The target was a BetI-type transcriptional repressor C-terminal domain-containing protein from Pseudomonadota: MLELLRRHMDAEAMQLTTLMGDNAQLPEQMLARLEAWASTLNHDADWCMLSIELQLHARRSPSFATEYQKVWDRHQSEIGGVIDLLFEKLGRSTPAEPHELAAAFMALSHGLALQKTADRQELTGRLIMVFLRGLIASST

The starting binder was a 115-residue nanobody: QVQLQESGGGLVQAGGSLRLSCAVSGISVKTLIHYWYRQAPGKQRELVAIIFRNGFPLYADSAKGRFTISRDNTKNTVYLQMDNLKPEDTAVYYCNAARKLEDYWGQGTQVTVSS

Backbone model:
């Protein structure tokens, strides 16, 4: 299960990177593509729930906790890189360290997955984009 | 003036290895986000690998487990180590780097993998 989660997280980061790399010539077009991609996060809610379940298991098993932490830290580095790239493409500076922003967005997505009912799946992507657009508005 | 120059391409038999280099001048590589792209004849240019400013690498599915992107800040150079090469890896490989709204490209280096 942990290896499957790692592979899913890497694929997610690469999808985001590809989306922003070649085809995002105008900031609003890139943001619209990010929003479309974010709407598919509802199908990935099971991956967030798996991550939460493994995190709870890690609290009971120190050797597993070490391996889980490596997967989590790897993903935080990936998302930090993606955020850094996004702000480069926008010509803006991040208002906090990309690594810290990554932790915040990962916490947001996991928290929304934990709190949502079956009928609220589309809200996860929309809320992530609301926070992202607010972050961009506060950047210089 | 920022310039990117690829080298290390050539002809290699299937199963062989090549190391591509992207020498950067005019700016420190540690301030850039670097990419390797490739374009096969008659195909769209595709992303092969990226190395983020924090040094973390990502790979396309076609490259995973066979290719390694790396950065040497002392030599101001980015590398693509390509192992277990296949004929479908035949393409022109491009070094690309980004900083803010600036986008820098090398001229490309040909990689040909014979069966």
């Amino acid at each position: 299960m942990l290896e499957l989660l790692r592979r899913h997280m890497d694929a997610e980061a690469m999808q985001l990177t590809t989306l922003m790399g070649d085809n995002a010539q105008l900031p609003e077009q890139m943001l619209a593509r990010l929003e479309a991609w974010a709407s598919t996060l509802n199908h990935d809610a099971d991956w967030c729930m798996l991550s939460i379940e493994l995190q709870l298991h890690a609290r009971r098993s120190p050797s597993f906790a070490t391996e889980y932490q490596k997967v989590w830290d790897r993903h935080q580095s990936e998302i930090g890189g993606v955020i850094d790239l996004l702000f480069e493409k926008l010509g803006r500076s991040t208002p906090a360290e990309p690594h810290e922003l990554a932790a915040a967005f990962m916490a947001l997505s996991h928290g929304l997955a934990l709190q949502k009912t079956a009928d609220r799946q589309e809200l996860t992507g929309r809320l992530i984009m609301v926070f992202l657009r607010g972050l961009i508005a506060s950047s210089t | 003036q920022v310039q990117l120059q690829e080298s290390g391409g050539g002809l290699v038999q299937a199963g062989g290895s090549l190391r591509l280099s992207c020498a950067v001048s005019g700016i420190s590589v540690k301030t850039l986000i670097h990419y390797w792209y490739r374009q096969a004849p008659g195909k769209q240019r595709e992303l092969v690998a990226i190395i983020f400013r924090n040094g973390f690498p990502l790979y396309a599915d076609s490259a995973k487990g066979r290719f390694t992107i790396s950065r040497d800040n002392t030599k101001n150079t980015v590398y693509l180590q390509m192992d277990n090469l296949k004929p479908e890896d035949t393409a022109v490989y491009y070094c690309n780097a980004a900083r803010k709204l600036e986008d820098y490209w090398g001229q490309g280096t040909q990689v040909t993998v014979s069966s």

The site was mostly helical. Binder Phe52 lay against target Gly81, Val82 and Leu85, binder Arg53 paired with target Asp84 and Glu88, and CDR3 reached the target loop at Gly91. Numbering is sequential along each chain and follows no antibody scheme. The structures and binding effects described here, however plausible, are predictions and were not measured.

The first mutant, Leu58Tyr, replaced a CDR2 leucine that nestled against target Ala13, Met14 and Glu78. Under this swap, predicted affinity fell sharply, and the starting design remained the parent sequence. No reliable pose emerged, perhaps because the ring was too bulky for that space.

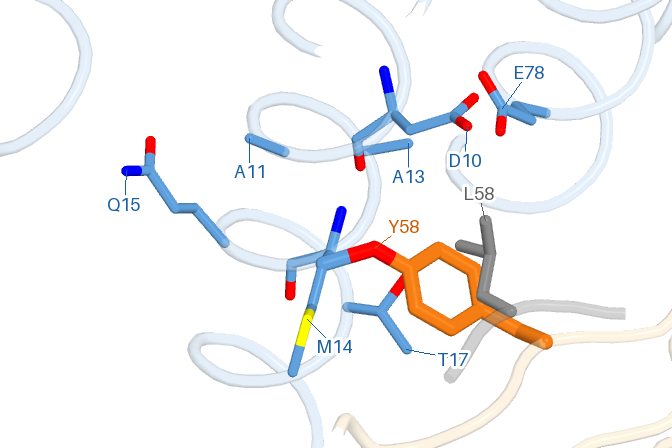
Leu58Tyr near target Ala13, Met14 and Glu78, with the old side chain gray, the new one orange and target residues blue. These views use one predicted model apiece and draw its polar contacts as dashes; the text counts only contacts that most of the models share.

Leu101Lys changed a CDR3 residue that touched target Gly91. Bearing it, the binder was predicted to bind far more strongly, and this became the parent sequence. Lys101 contacted target Leu90 and Gly91, and its backbone hydrogen-bonded to target Asn23 and the Glu88 backbone. With no salt bridge involved, better seating of the loop seemed the likely cause.

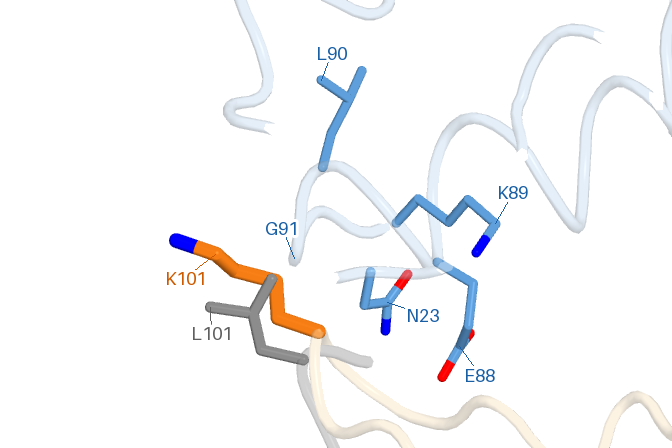
Leu101Lys beside target Asn23, Glu88, Leu90 and Gly91.

The next mutant combined Ile33Leu, Ile50Leu, Phe52Ser and Phe56Tyr. Binder Ile33 had touched target Asp84, Leu85 and Glu88; Ile50, target Thr17; Phe52, the patch around target Gly81; and Phe56, target Arg74, Ser77 and Glu78. Relative to the parent sequence, the set strongly disfavored the modelled complex and was dropped. There was no dependable pose; losing the Phe52 ring was a plausible cause, though not an isolated one.

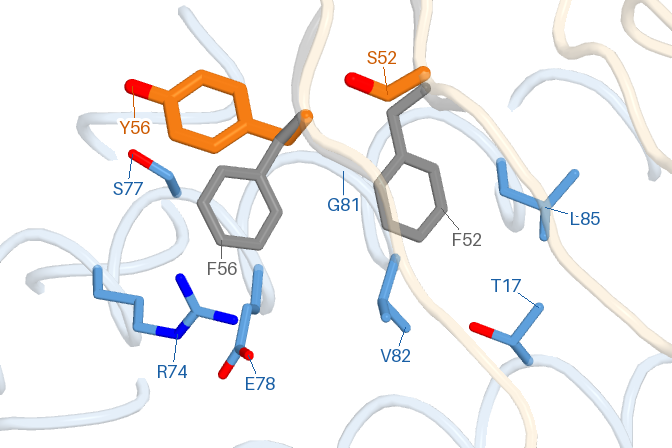
Phe56Tyr and Phe52Ser laid onto the earlier pose, near target Arg74, Glu78, Gly81 and Leu85.

Phe52Lys alone replaced the ring covering target Gly81, Val82 and Leu85. The prediction was that binding would be severely compromised, so the swap was discarded. The binder could not be placed with confidence, probably because a charged side chain suited this nonpolar patch poorly.

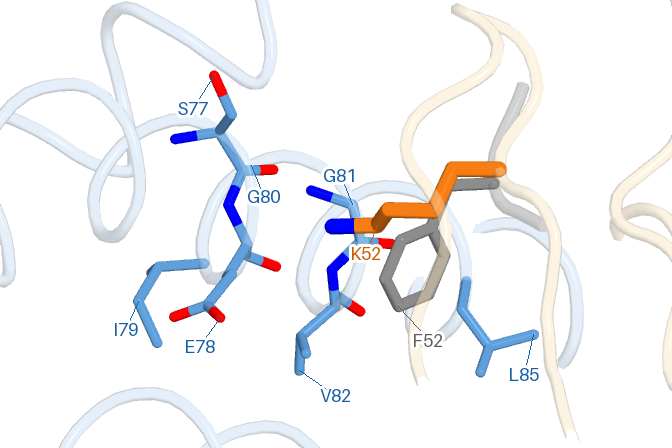
Phe52Lys laid onto the earlier pose, against target Gly81, Val82 and Leu85.

Phe56Thr removed the ring resting on target Arg74, Ser77 and Glu78. With it, the binder was expected to bind more avidly, and the swap joined the parent sequence. Thr56 still met target Ser77 and Glu78, while the backbone of binder Pro57 gained a hydrogen bond to target Arg74. The smaller residue may have let that arginine approach.

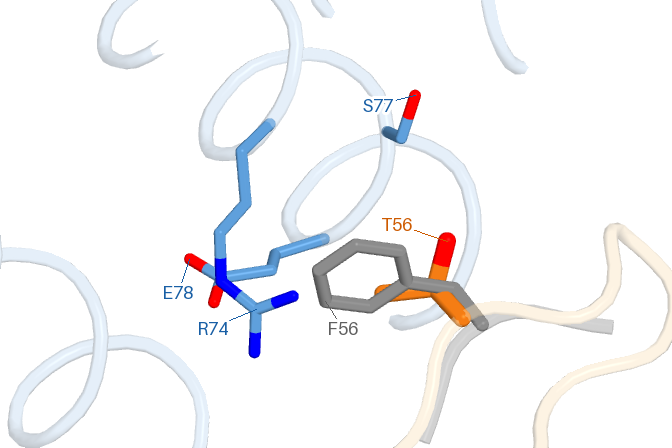
Phe56Thr beside target Arg74, Ser77 and Glu78.

Lys30Ser altered a CDR1 residue with no stable target contact. As far as predicted binding went, it was neutral, and it was not kept. The serine likewise stayed clear of the target.

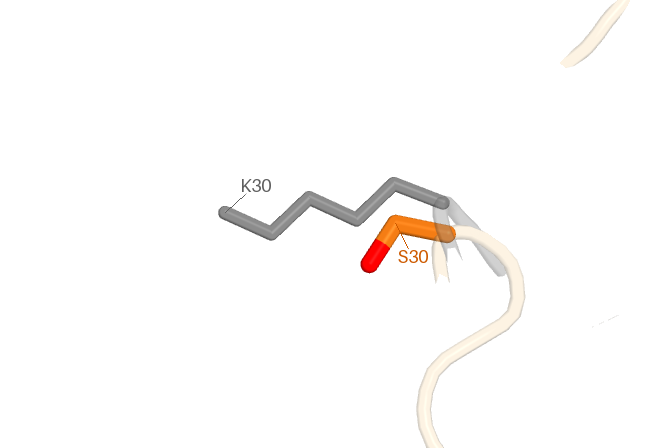
Lys30Ser, with no target residue near enough to draw.

Lys30Ser then returned alongside Pro57Gly, Ala98Phe and Lys101Arg. The Pro57 backbone had bonded to target Arg74, Ala98 had grazed target Glu88, and Lys101 had rested on target Leu90 and Gly91. Under these swaps, computed affinity went up, and all four entered the parent sequence. Gly57 kept the backbone bond, and Phe98 spread across target Asn23, Leu85, Glu88 and Lys89. Arg101 reached target Pro27 and Lys89 through Gly91, bonding backbone to backbone with Glu88. The broader CDR3 packing probably helped, although no single swap could be credited.

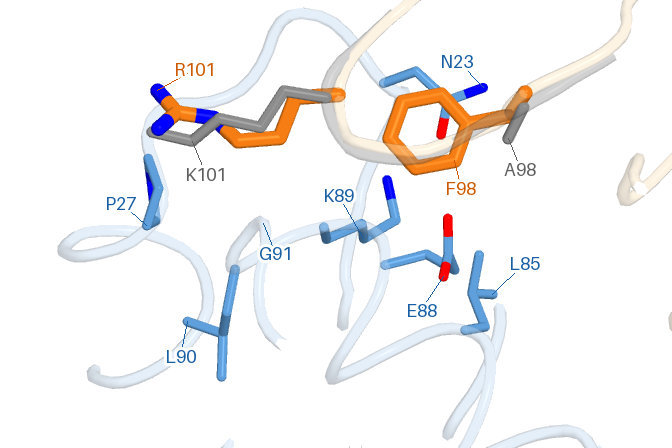
Lys101Arg and Ala98Phe among target Asn23, Pro27, Leu85, Glu88 and Lys89.

Tyr35Asp, Thr56Lys, Leu58Ala and Lys100Arg came together. Tyr35 had hydrogen-bonded to target Asn23, Thr56 had touched target Ser77 and Glu78, Leu58 had lain by target Ala13 and Met14, and the Lys100 backbone had bonded to target Glu88. Bearing these, the binder was predicted to bind much less strongly, and the mutant was set aside. Asp35 lost contact, Ala58 only brushed target Met14, and Lys56 sat near the like-charged target Arg74, which lost its bond to binder Gly57. Those costs apparently outweighed new hydrogen bonds from Arg100 to target Gly91 and Ser93.

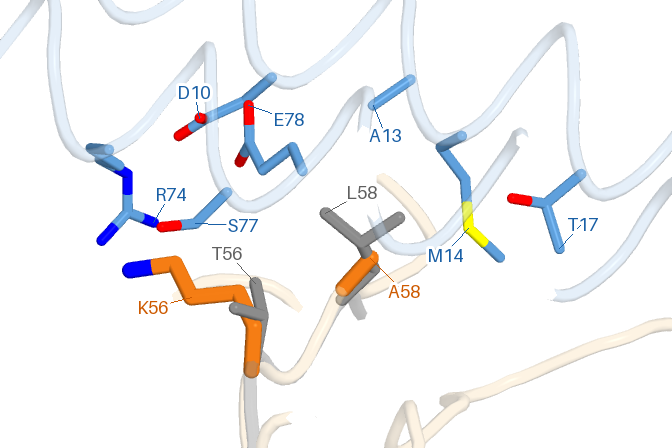
Thr56Lys and Leu58Ala near target Ala13, Met14, Arg74 and Glu78.

Asp103Asn neutralized a CDR3 residue hydrogen-bonded to target Asn23. Relative to the parent sequence, modelled complex formation seemed unaffected, and aspartate stayed. Asn103 made only glancing contact, suggesting that the bond contributed little.

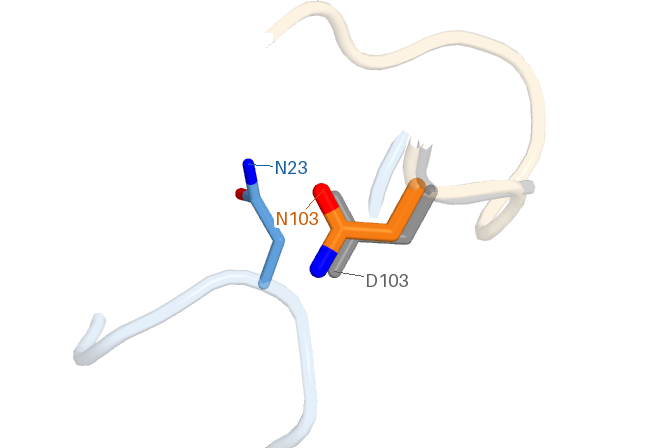
Asp103Asn beside target Asn23.

Phe52Leu put a smaller hydrophobe where the ring had met target Gly81, Val82 and Leu85. Binding was expected to be compromised, so phenylalanine stayed. Leu52 missed target Val82, and CDR3 loosened too: Phe98 left target Leu85, and Arg101 lost target Leu90 and the Glu88 backbone bond. The ring may therefore have helped position the whole binder.

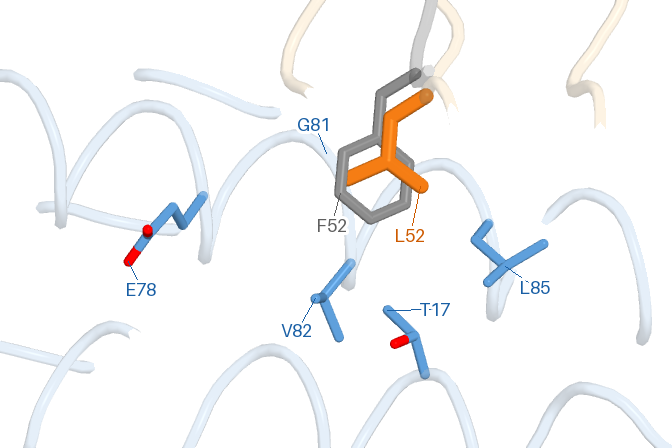
Phe52Leu against target Gly81, Val82 and Leu85.

Arg101Gln removed the charge from the residue spanning target Pro27 and Lys89 through Gly91. With it, the modelled binder bound about as before, and arginine was retained. Gln101 lost target Pro27 but kept the other contacts and added a hydrogen bond to the target Lys89 backbone. Positive charge thus appeared dispensable here.

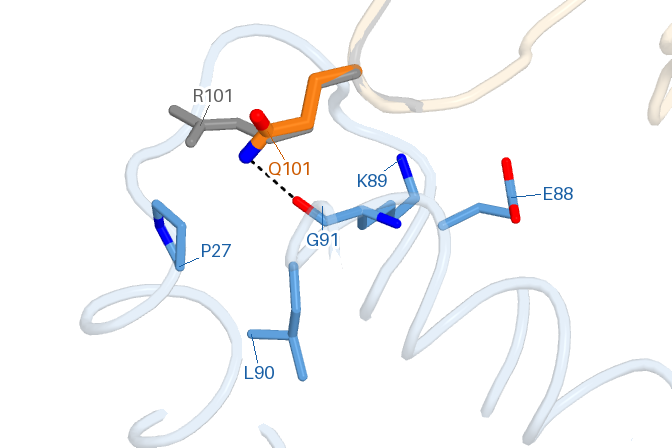
Arg101Gln beside target Pro27 and Glu88 through Gly91.

Thr56Ala trimmed the side chain touching target Ser77 and Glu78. For predicted binding it was neutral, and it was not adopted. Ala56 touched only target Ser77, and binder Gly57 lost its bond to target Arg74. The earlier gain here may thus have owed more to shedding the ring than to that bond.

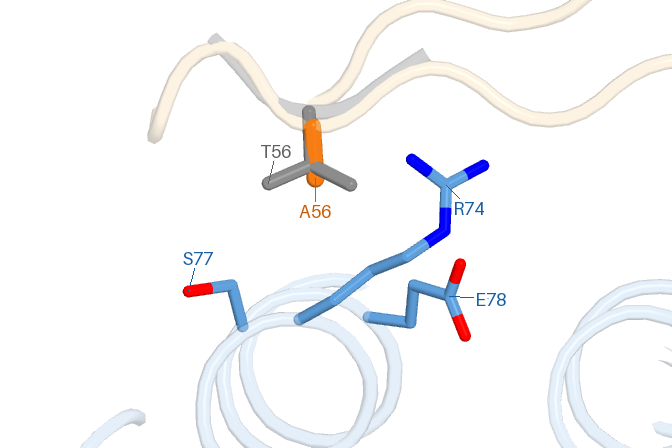
Thr56Ala near target Arg74, Ser77 and Glu78.

Tyr59Phe took the hydroxyl from a CDR2 residue that skimmed target Met14. Computed affinity held steady, and the parent sequence stood. Phe59 was just as peripheral, so the hydroxyl probably mattered little.

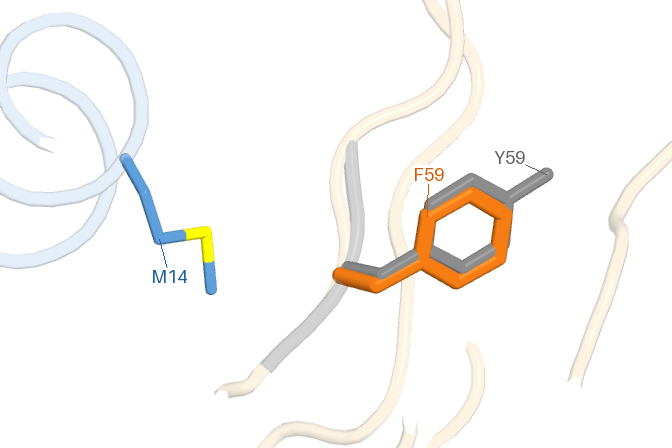
Tyr59Phe beside target Met14.

Another mutant carried Arg53Lys, Phe98Asn, Arg101Lys and Asp103Asn. Arg53 had formed salt bridges with target Asp84 and Glu88, while the three CDR3 residues had together covered target Asn23, Pro27, Leu85 and Glu88 through Gly91. Bearing these swaps, the binder was predicted to bind far less strongly, and none was kept. Lys53 bridged only to target Glu88, Asn98 and Asn103 met only target Asn23, and Lys101 had no lasting contact. Since Lys101 and Asn103 had each been tolerated before, suspicion fell on positions 53 and 98.

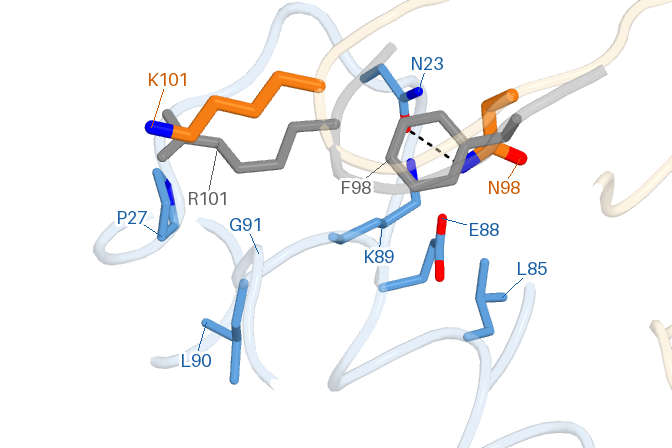
Phe98Asn and Arg101Lys among target Asn23, Pro27, Leu85 and Glu88.

Tyr59Ser removed the entire ring from the residue skimming target Met14. Complex formation seemed unaffected in the prediction, and tyrosine stayed. Ser59 grazed the same methionine, as would fit a position on the rim.

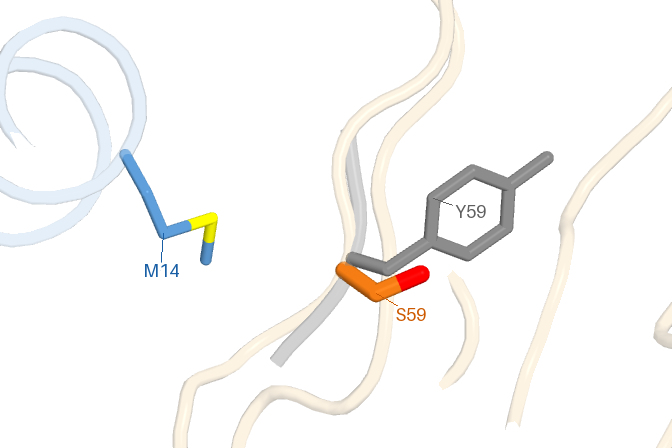
Tyr59Ser beside target Met14.

Ile50Glu, Phe52Arg, Tyr59Met and Phe98Ser replaced residues facing target Thr17, the Gly81 patch, Met14 and the surface around Leu85 and Lys89, respectively. Binding was predicted to be badly compromised, and the mutant was rejected. No trustworthy pose was found. Charging two nonpolar contacts while stripping the Phe98 ring was the likely trouble, though the effects could not be separated.

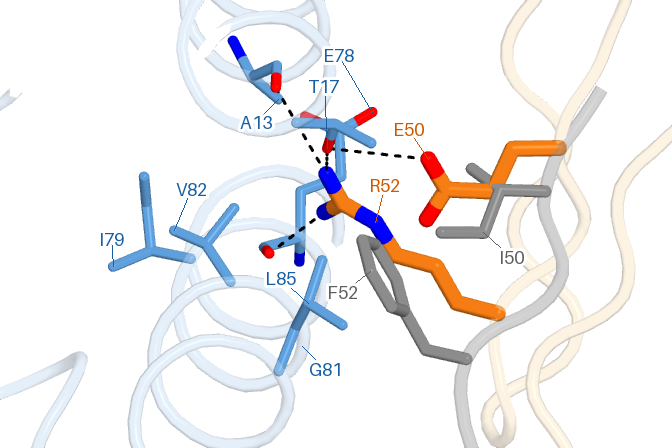
Phe52Arg and Ile50Glu laid onto the earlier pose, near target Thr17, Gly81, Val82 and Leu85.

The best design carried Lys30Ser, Phe56Thr, Pro57Gly, Ala98Phe and Leu101Arg. Its interface was confidently modelled, and it was predicted to bind far better than the start: QVQLQESGGGLVQAGGSLRLSCAVSGISVSTLIHYWYRQAPGKQRELVAIIFRNGTGLYADSAKGRFTISRDNTKNTVYLQMDNLKPEDTAVYYCNAFRKREDYWGQGTQVTVSS

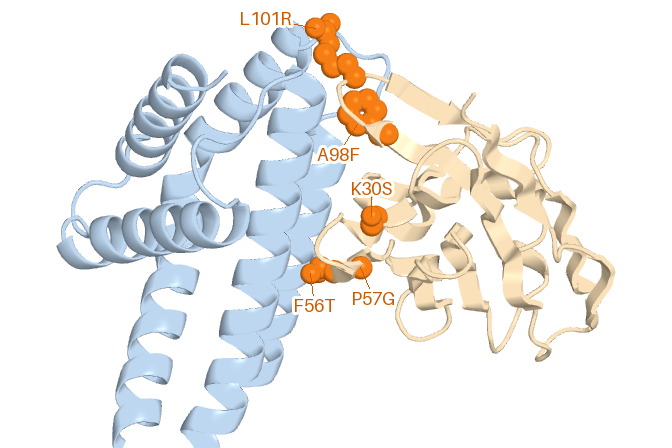
The final complex, with the target pale blue, the binder pale orange and side chains that differ from the start as orange spheres.

For this target, the predictions favored a nonpolar core on the binder: Phe52 over target Gly81, Val82 and Leu85, and Leu58 against target Ala13 and Met14. Binder Ile50, Phe98 and the salt-bridging Arg53 also looked worth keeping, though that evidence came only from combined swaps. Binder position 101 did best with a long polar residue along the target's Gly91 loop, and position 56 with a small one, while positions 30, 59 and 103 tolerated the single swaps tried. The predictions argued against shrinking or charging binder position 52, putting tyrosine at 58 and, less certainly, bringing positive charge close to target Arg74.